# Designing a minibinder for ATP synthase subunit delta

The target is ATP synthase subunit delta from Campylobacter hominis.

Target sequence: MSENIAKRYVKALIEVCKKDELNDVLKGLKAIVSAFSVAKFNDIIKSPTVSKKDKISLILSFLKEPNVKIENLLKILMKNGRISLLPQIYDGIKESIALSNNEYQGKIYTKENLDEPTIKLLETNFSKKLNANIKFVCIAGNYTGVKIDISDLGYEISFSIDRLKSAMSEYILKAI

Starting binder sequence: DEELEEILSGFSDEELRELYPQGMAFLRELLDFGAEPLARIMARYVAAIYRQIKKNERERRAQ

Computed backbone of the complex, before any changes:
């Protein structure tokens, strides 16, 4: 079976899972895929005398905790005769999580609100320049200036006049 | 803009003259990133700093 079929299952899982849920799915699938290296396990999975329900129950017994996303995946794979794709699905999810760890949240501090098209423009241009996948939130309010902070990249650039007021006050106190 | 001018009026000439090139450098960096909407915001701050420097020069010459 082609790797393209496994990629379709990976894409579907990514679309329905939050990041934390996807990590839980990865952990559960790792345990299950480890069982596929055991000849006796493969014999049971391939056996025509073992029901699909019993095969699913066996696979689920490898999970420390129930996982509805894994259970639904197994039901769909078993119905379609594609249970052998589980190792490839695991690898695809593992790769997707590794790519998503290159996603960085940035903060833009300014006095004015930025509309969504402006935020998307900034995300695109900063992502290109910094060679990362950057997502921005705008924190509008009492910042007299502009500050851009992407702390996980160690990137911070800012301009504010409030900082100089604080420094001037401290200087005057020391001179007295 | 009026609020900004009030804030800047509390700065010394020396502080403003240091602040202006810092604001210009940040403006250039924003343009290098293609961050024109933020650059427009910064241009207003830089213009206000320049105006305050010139206002203070006029007041000194009148003394």
């Amino acid at each position: 079976m082609s790797e393209n079929i496994a990629k379709r299952y990976v894409k579907a899982l990514i679309e329905v899972c939050k990041k934390d849920e996807l990590n839980d799915v990865l952990k559960g699938l790792k345990a299950i895929v480890s069982a596929f290296s055991v000849a006796k396990f493969n014999d049971i999975i391939k056996s025509p005398t073992v029901s699909k329900k019993d095969k699913i129950s066996l696979i689920l017994s490898f999970l420390k905790e129930p996982n509805v996303k894994i259970e639904n995946l197994l039901k769909i794979l078993m119905k379609n005769g594609r249970i052998s794709l589980l190792p490839q699905i695991y690898d695809g999810i593992k790769e997707s999580i590794a790519l998503s760890n290159n996603e960085y949240q940035g903060k833009i501090y300014t006095k004015e609100n930025l509309d969504e098209p402006t935020i998307k423009l900034l995300e695109t241009n900063f992502s290109k320049k910094l060679n990362a996948n950057i997502k921005f939130v705008c924190i509008a309010g009492n910042y007299t200036g502009v500050k851009i902070d992407i702390s996980d990249l160690g990137y911070e650039i800012s301009f504010s006049i409030d900082r100089l007021k604080s420094a001037m006050s401290e200087y005057i106190l020391k001179a007295i | 803009d009026e609020e900004l001018e009030e804030i800047l009026s509390g700065f010394s000439d020396e502080e403003l003259r240091e602040l202006y090139p810092q604001g210009m450098a940040f403006l250039r960096e924003l343009l290098d990133f293609g961050a024109e909407p933020l650059a427009r915001i910064m241009a207003r701050y830089v213009a206000a700093i320049y105006r305050q420097i010139k206002k203070n020069e006029r007041e000194r010459r009148a003394q």

All structures and binding effects described here are predicted by computation, not measured in a laboratory.

## Step 1: G23L/F33S

What happens when the binder's second helix takes G23L/F33S? G23 only grazes target F159, while F33 rests against target F126, K129, L130 and Y155.

Result: The pair is predicted to impair binding, so the starting sequence remains the working design. L23 packs against F159 and S33 hydrogen-bonds to K129, but position 33 loses L130 and Y155. Serine may be too small and polar for this largely hydrophobic patch.

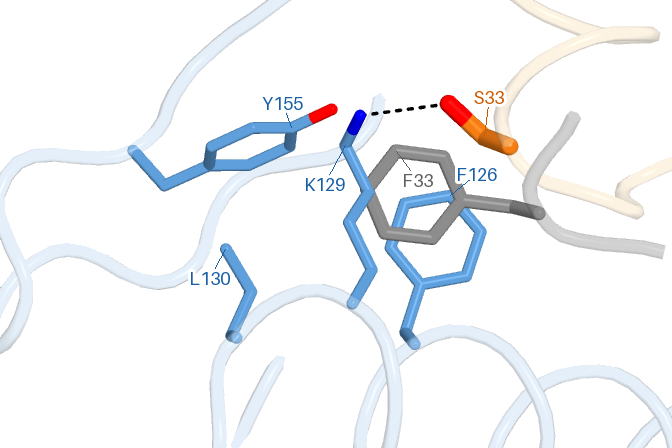
F33S beside target F126, K129, L130 and Y155, with the old side chain gray, the new one orange and target residues blue. These views use one predicted model apiece and draw its polar contacts as dashes; the text follows the consensus of the predictions, so the two can differ.

## Step 2: E15F/L38Y

How does the binder respond to the aromatic substitutions E15F/L38Y? E15, in helix 2, has no lasting target contact. L38, in helix 3, nestles among target I108, L114, L122, V146 and I148.

Result: Predicted binding is far worse, with no reliable model of the complex, and both mutations are dropped. Tyrosine's ring and hydroxyl probably fit poorly in this aliphatic pocket, though E15F may contribute.

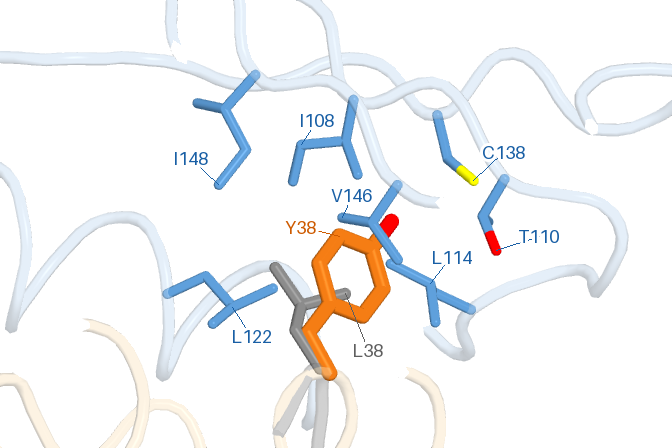
L38Y, laid onto the earlier pose, among target I108, L114, L122, V146 and I148.

## Step 3: F11E/R44N

What does F11E/R44N do? Binder F11, in the loop after helix 1, lies against target I161, and R44 in helix 3 forms a salt bridge with target E112.

Result: This variant is predicted to bind worse and is not kept. E11 only brushes target I161 and L164, and N44 makes no stable contact. A new hydrogen bond from binder Q22 to target R163 apparently cannot make up for the lost packing and charge pair.

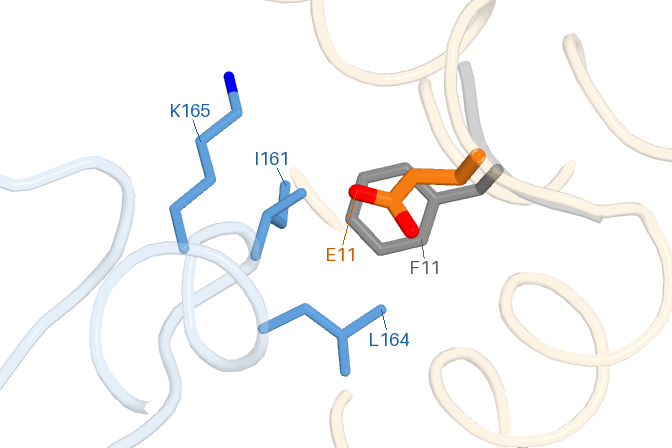
F11E near target I161, L164 and K165.

## Step 4: L4P/F11Y/F33W/L38D

How does L4P/F11Y/F33W/L38D fare? In the binder, L4 of helix 1 grazes target T144 and I161, F11 meets I161, F33 covers the target's F126 patch, and L38 fills its aliphatic pocket.

Result: The set is predicted to impair binding severely and is discarded. No dependable pose emerges. Burying aspartate in a hydrophobic pocket is a likely cost, as is proline in a helix, but the effects cannot be separated.

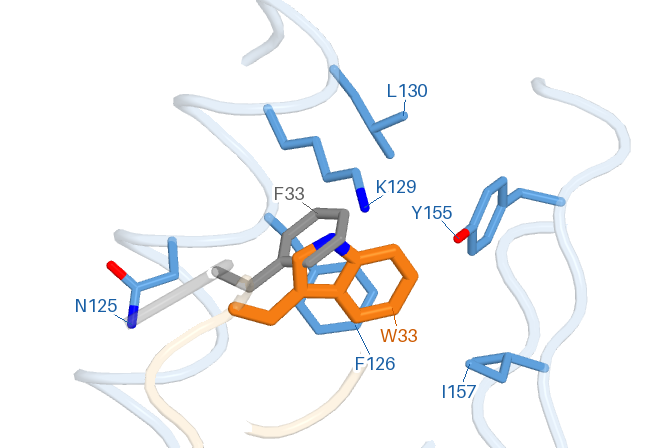
F33W with target F126, K129, L130 and Y155.

## Step 5: E3D/L8G/F11L/I41L

What follows from E3D/L8G/F11L/I41L? Binder E3, in helix 1, forms a salt bridge with target K111. L8 and F11 contact target I161, and I41 in helix 3 leans on target E112 and V146.

Result: The variant is predicted to bind much worse, cannot be placed with confidence, and is set aside. Glycine removes a packing side chain and tends to loosen helices, so L8G with the smaller L11 may undermine the contact around I161.

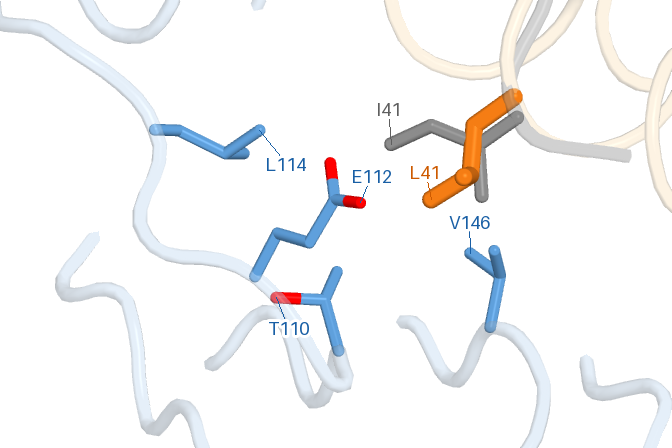
I41L next to target T110, E112, L114 and V146.

## Step 6: F11Y/F33M

What if the binder's phenylalanines change through F11Y/F33M? F11 packs against target I161, and F33 against target F126, K129, L130 and Y155.

Result: Together they are predicted to improve binding, and this becomes the working design. Y11 hydrogen-bonds to the backbone of target I161 and R163 and packs against R163. M33 keeps F126, K129 and L130, though not Y155. Tyrosine plausibly adds a polar anchor while flexible methionine preserves hydrophobic cover, but neither is tested alone. F11Y also appeared in step 4, where its companions probably masked any benefit.

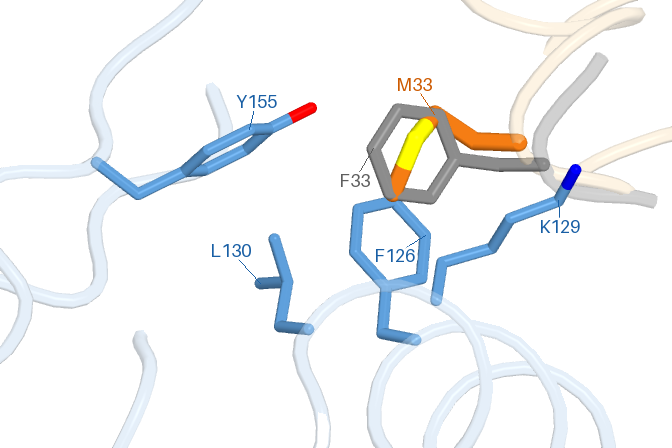
F33M against target F126, K129, L130 and Y155.

## Step 7: Q22Y/R44P

What is the effect of Q22Y/R44P? Binder Q22, in helix 2, touches target F159, and R44 pairs with target E112.

Result: Predicted binding is essentially unchanged, and the working design stays. Y22 still meets F159. The salt bridge disappears, as does binder Y45's hydrogen bond to target G145, while binder E29 gains one to target Y155. The bridge may be dispensable, or the gains may offset its loss.

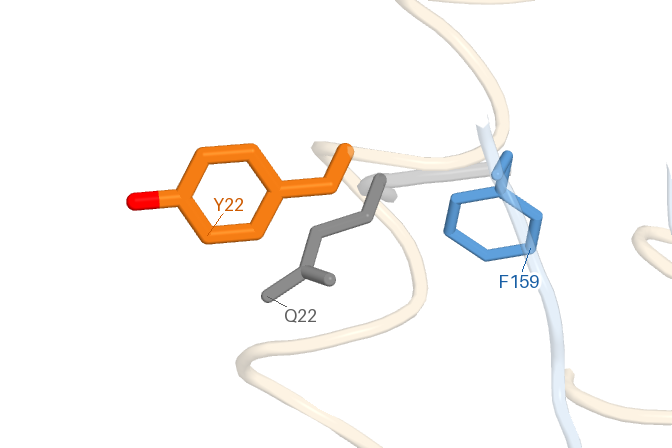
Q22Y beside target F159.

## Step 8: Y11I/F26W/M33H/P37Q

Where does Y11I/F26W/M33H/P37Q lead? Binder Y11 bonds to the target backbone, and M33 covers the F126 patch. F26 in helix 2 lies across target V146, I157, S158 and F159, and P37 in helix 3 touches target T118 and L121.

Result: Binding is predicted to suffer greatly, and the mutations are left behind. Without a trustworthy pose, the cause is uncertain. Isoleucine lacks tyrosine's hydroxyl, tryptophan may crowd the target's strands, and the other replacements bring polar groups to hydrophobic contacts.

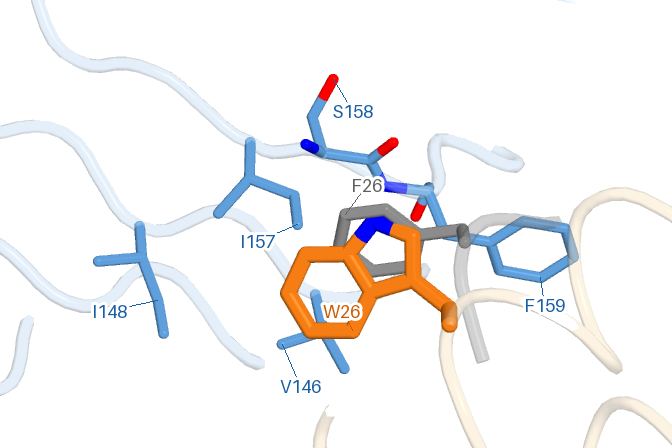
F26W over target V146, I148, I157, S158 and F159.

## Step 9: E15I/F26H/G34D/Y45W

How does the binder take E15I/F26H/G34D/Y45W? In the working design, E15 forms a salt bridge with target R163, and F26 covers the target's strands. The backbone of loop residue G34 bonds to target N125, and Y45 in helix 3 contacts target T144 and G145.

Result: This combination is predicted to bind far worse and is not adopted. It yields no credible pose. Histidine may be too polar for position 26, and aspartate may strain a turn suited to glycine.

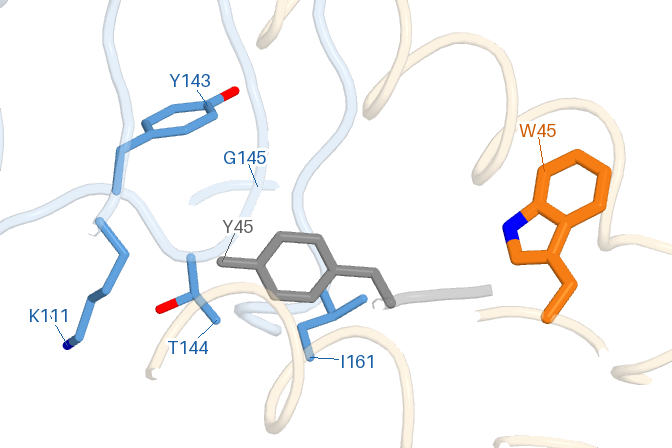
Y45W, laid onto the earlier pose, near target Y143, T144, G145 and I161.

## Step 10: I7V/Y11I/F26Q/P37F

What comes of I7V/Y11I/F26Q/P37F? Binder I7, in helix 1, packs against target I161, near Y11's hydrogen bonds. F26 spans target V146 and I157 through F159, and P37 meets target T118 and L121.

Result: A large loss of binding is predicted, so the working design stands. V7 and I11 only skim I161, and Y11's bonds are gone. Q26 bonds to the backbone of S158 but loses V146, while F37 trades L121 for target L114. Thinner packing at I161 and V146 probably outweighs the new contacts.

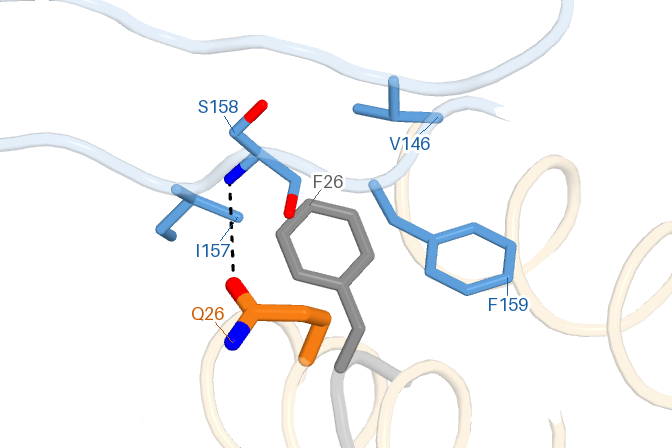
F26Q with target V146, I157, S158 and F159.

## Step 11: G23F/M33K/M42Y/Y45T

What does G23F/M33K/M42Y/Y45T bring? Binder G23 sits close to target F159, M33 covers the F126 patch, M42 in helix 3 contacts target V146 and F159, and Y45 rests on target T144 and G145.

Result: These mutations are predicted to impair binding sharply and are dropped. The binder finds no convincing placement. New rings at 23 and 42 could crowd F159, and K33 would put a positive charge beside target K129.

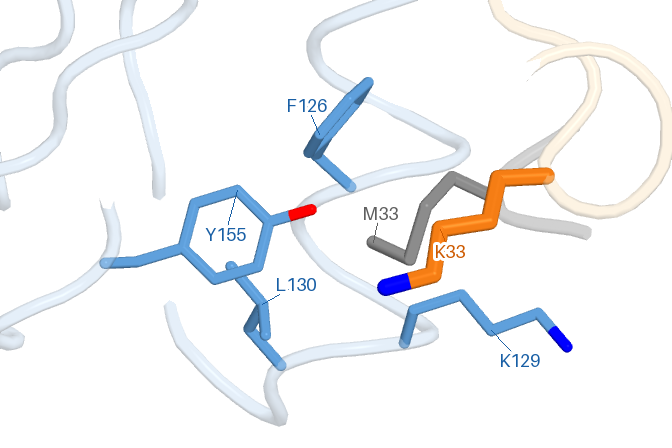
M33K, laid onto the earlier pose, by target F126, K129, L130 and Y155.

## Step 12: S9A/E18Q/E29Q/M42A

How does S9A/E18Q/E29Q/M42A compare? Binder S9 in helix 1 and E18 in helix 2 have no persistent target contacts. E29 in helix 2 lies against target I157, and M42 against target V146 and F159.

Result: The variant is predicted to bind better and becomes the working design. A9 and Q18 stay off the interface, Q29 keeps I157, and A42 only brushes V146. Binder I41 and I49 gain packing on target E112 and I161, respectively. A smaller residue at 42 may let helix 3 settle, and reduced negative charge may help, but the contacts single out no cause.

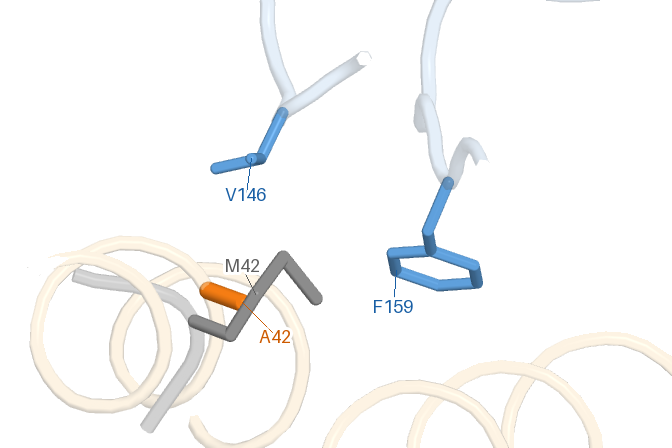
M42A near target V146 and F159.

## Step 13: Y11M/A25P/M33S/R44K

What happens with Y11M/A25P/M33S/R44K? Binder Y11 now bonds to the backbone of target I161, and A25 in helix 2 has no regular target contact. M33 touches target F126, K129 and L130, and R44 pairs with target E112.

Result: Binding is predicted to weaken, and none of these is carried forward. K44 preserves the salt bridge, but M11 packs on I161 without a hydrogen bond, and binder D32 loses its backbone bond to K129. S33 gives up L130, as in step 1, again suggesting that serine is too small. Proline may also disturb helix 2.

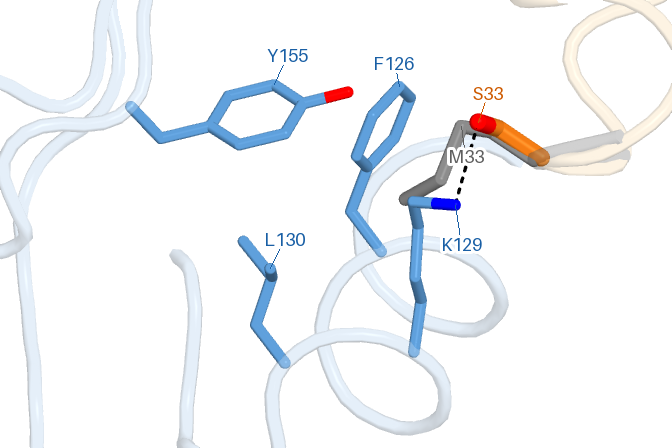
M33S beside target F126, K129, L130 and Y155.

## Step 14: L19Y/Q22L/A35W/L38V

What is the outcome of L19Y/Q22L/A35W/L38V? Binder L19, in helix 2, contacts target F159 and I161, and Q22 also meets F159. Loop residue A35 touches target F126, and L38 occupies the aliphatic pocket.

Result: The variant is predicted to bind much worse and is passed over. Its pose cannot be established. Valine may underfill the pocket, while the large rings at 19 and 35 may not fit.

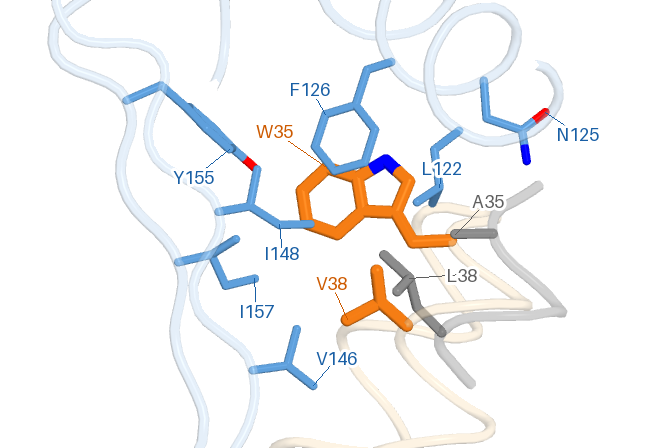
L38V and A35W around target L122, F126, V146 and I148.

## Step 15: Y11M/F26L/Q29E/A35N

How does Y11M/F26L/Q29E/A35N play out? Binder Y11 bonds to target I161, F26 covers the target's strands, Q29 touches target I157, and A35 meets target F126.

Result: Predicted binding falls steeply, with no reliable pose, and the working design is retained. Y11M and E29 each occur in designs that do dock, which casts suspicion on F26L or A35N. Leucine may not replace phenylalanine's broad, flat face.

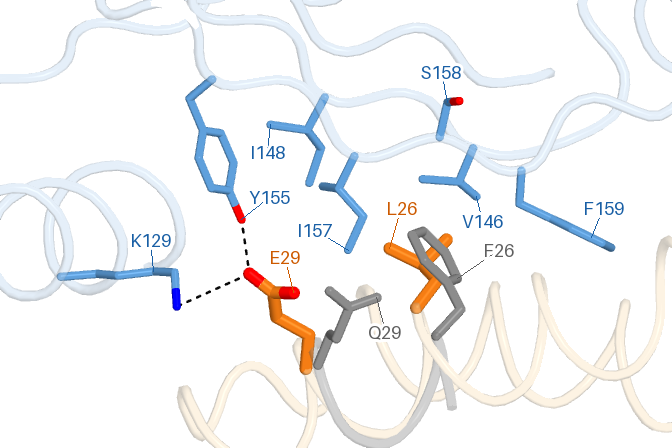
F26L and Q29E with target V146, Y155, I157, S158 and F159.

## Step 16: L30V/D32S/L38A/V46L

What results from L30V/D32S/L38A/V46L? In binder helix 2, L30 grazes target I148 and I157, and D32's backbone bonds to target K129. In helix 3, L38 fills the pocket and V46 skims target F159.

Result: The set is predicted to impair binding heavily and is not kept. S32 retains the backbone bond, but A38 only brushes target V146 and I148. V30 and L46 offer little contact, and binder L19 and I49 lose F159. The emptied pocket is the likeliest cause, consistent with the other replacements of L38.

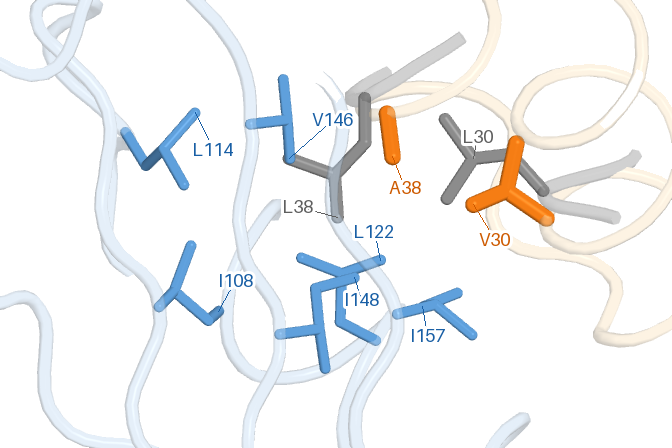
L38A and L30V among target I108, L114, L122, V146, I148 and I157.

## Step 17: E15R/A42E

What do the charge changes E15R/A42E do? Binder E15 has no steady target contact in the working design, and A42 lightly touches target V146.

Result: This pair is predicted to bind far worse and is dropped. R15 makes no stable contact. E42 hydrogen-bonds to the backbone of V146, but the binder shifts, and its I7, L8 and Y11 all lose target I161. Accommodating a charged side chain at this hydrophobic site probably forces the move.

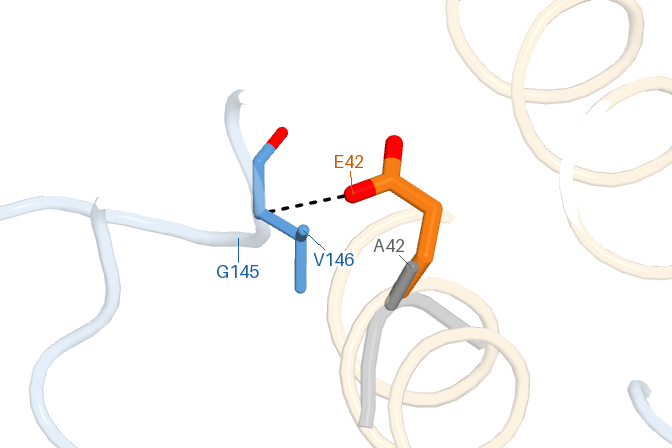
A42E by target G145 and V146, with the old binder laid onto the new pose.

## What does this target want from a binder?

The best design is that of step 12, carrying S9A/F11Y/E18Q/E29Q/F33M/M42A. It has a confidently modelled interface and is predicted to bind far better than the start.

Final sequence: DEELEEILAGYSDEELRQLYPQGMAFLRQLLDMGAEPLARIAARYVAAIYRQIKKNERERRAQ

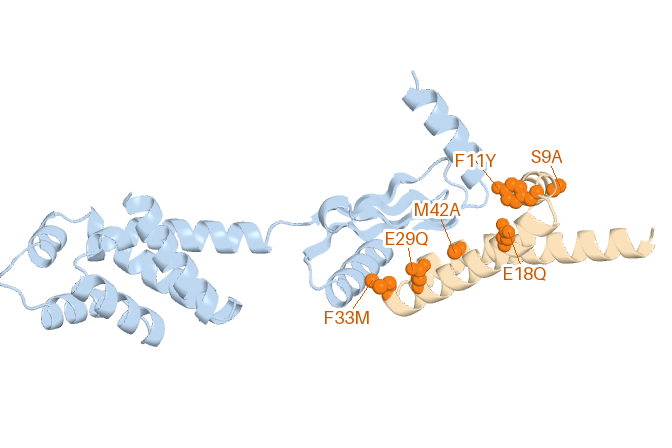
The final complex, with the target pale blue, the binder pale orange and side chains that differ from the start as orange spheres.

The predictions favor a well-fitted hydrophobic interface, although every step combines mutations, so individual preferences are inferred. Binder position 38 suits leucine, filling the pocket of target I108, L114, L122, V146 and I148. Position 26 suits phenylalanine, lying across target V146 and I157 through F159. Every variant that changes either is predicted to bind far worse.

At binder position 33, the favored designs have methionine against target F126, K129 and L130. At 11 they have tyrosine, bonded to the backbone of target I161, with binder I7, L8, L19, Y45 and I49 packing around that residue. Small, nonpolar alanine works at 42, while the R44 salt bridge seems less important.

The predictions argue against charged or polar side chains at the hydrophobic contacts, against resizing the residues at 26 and 38, and against gaining a hydrogen bond at the expense of packing.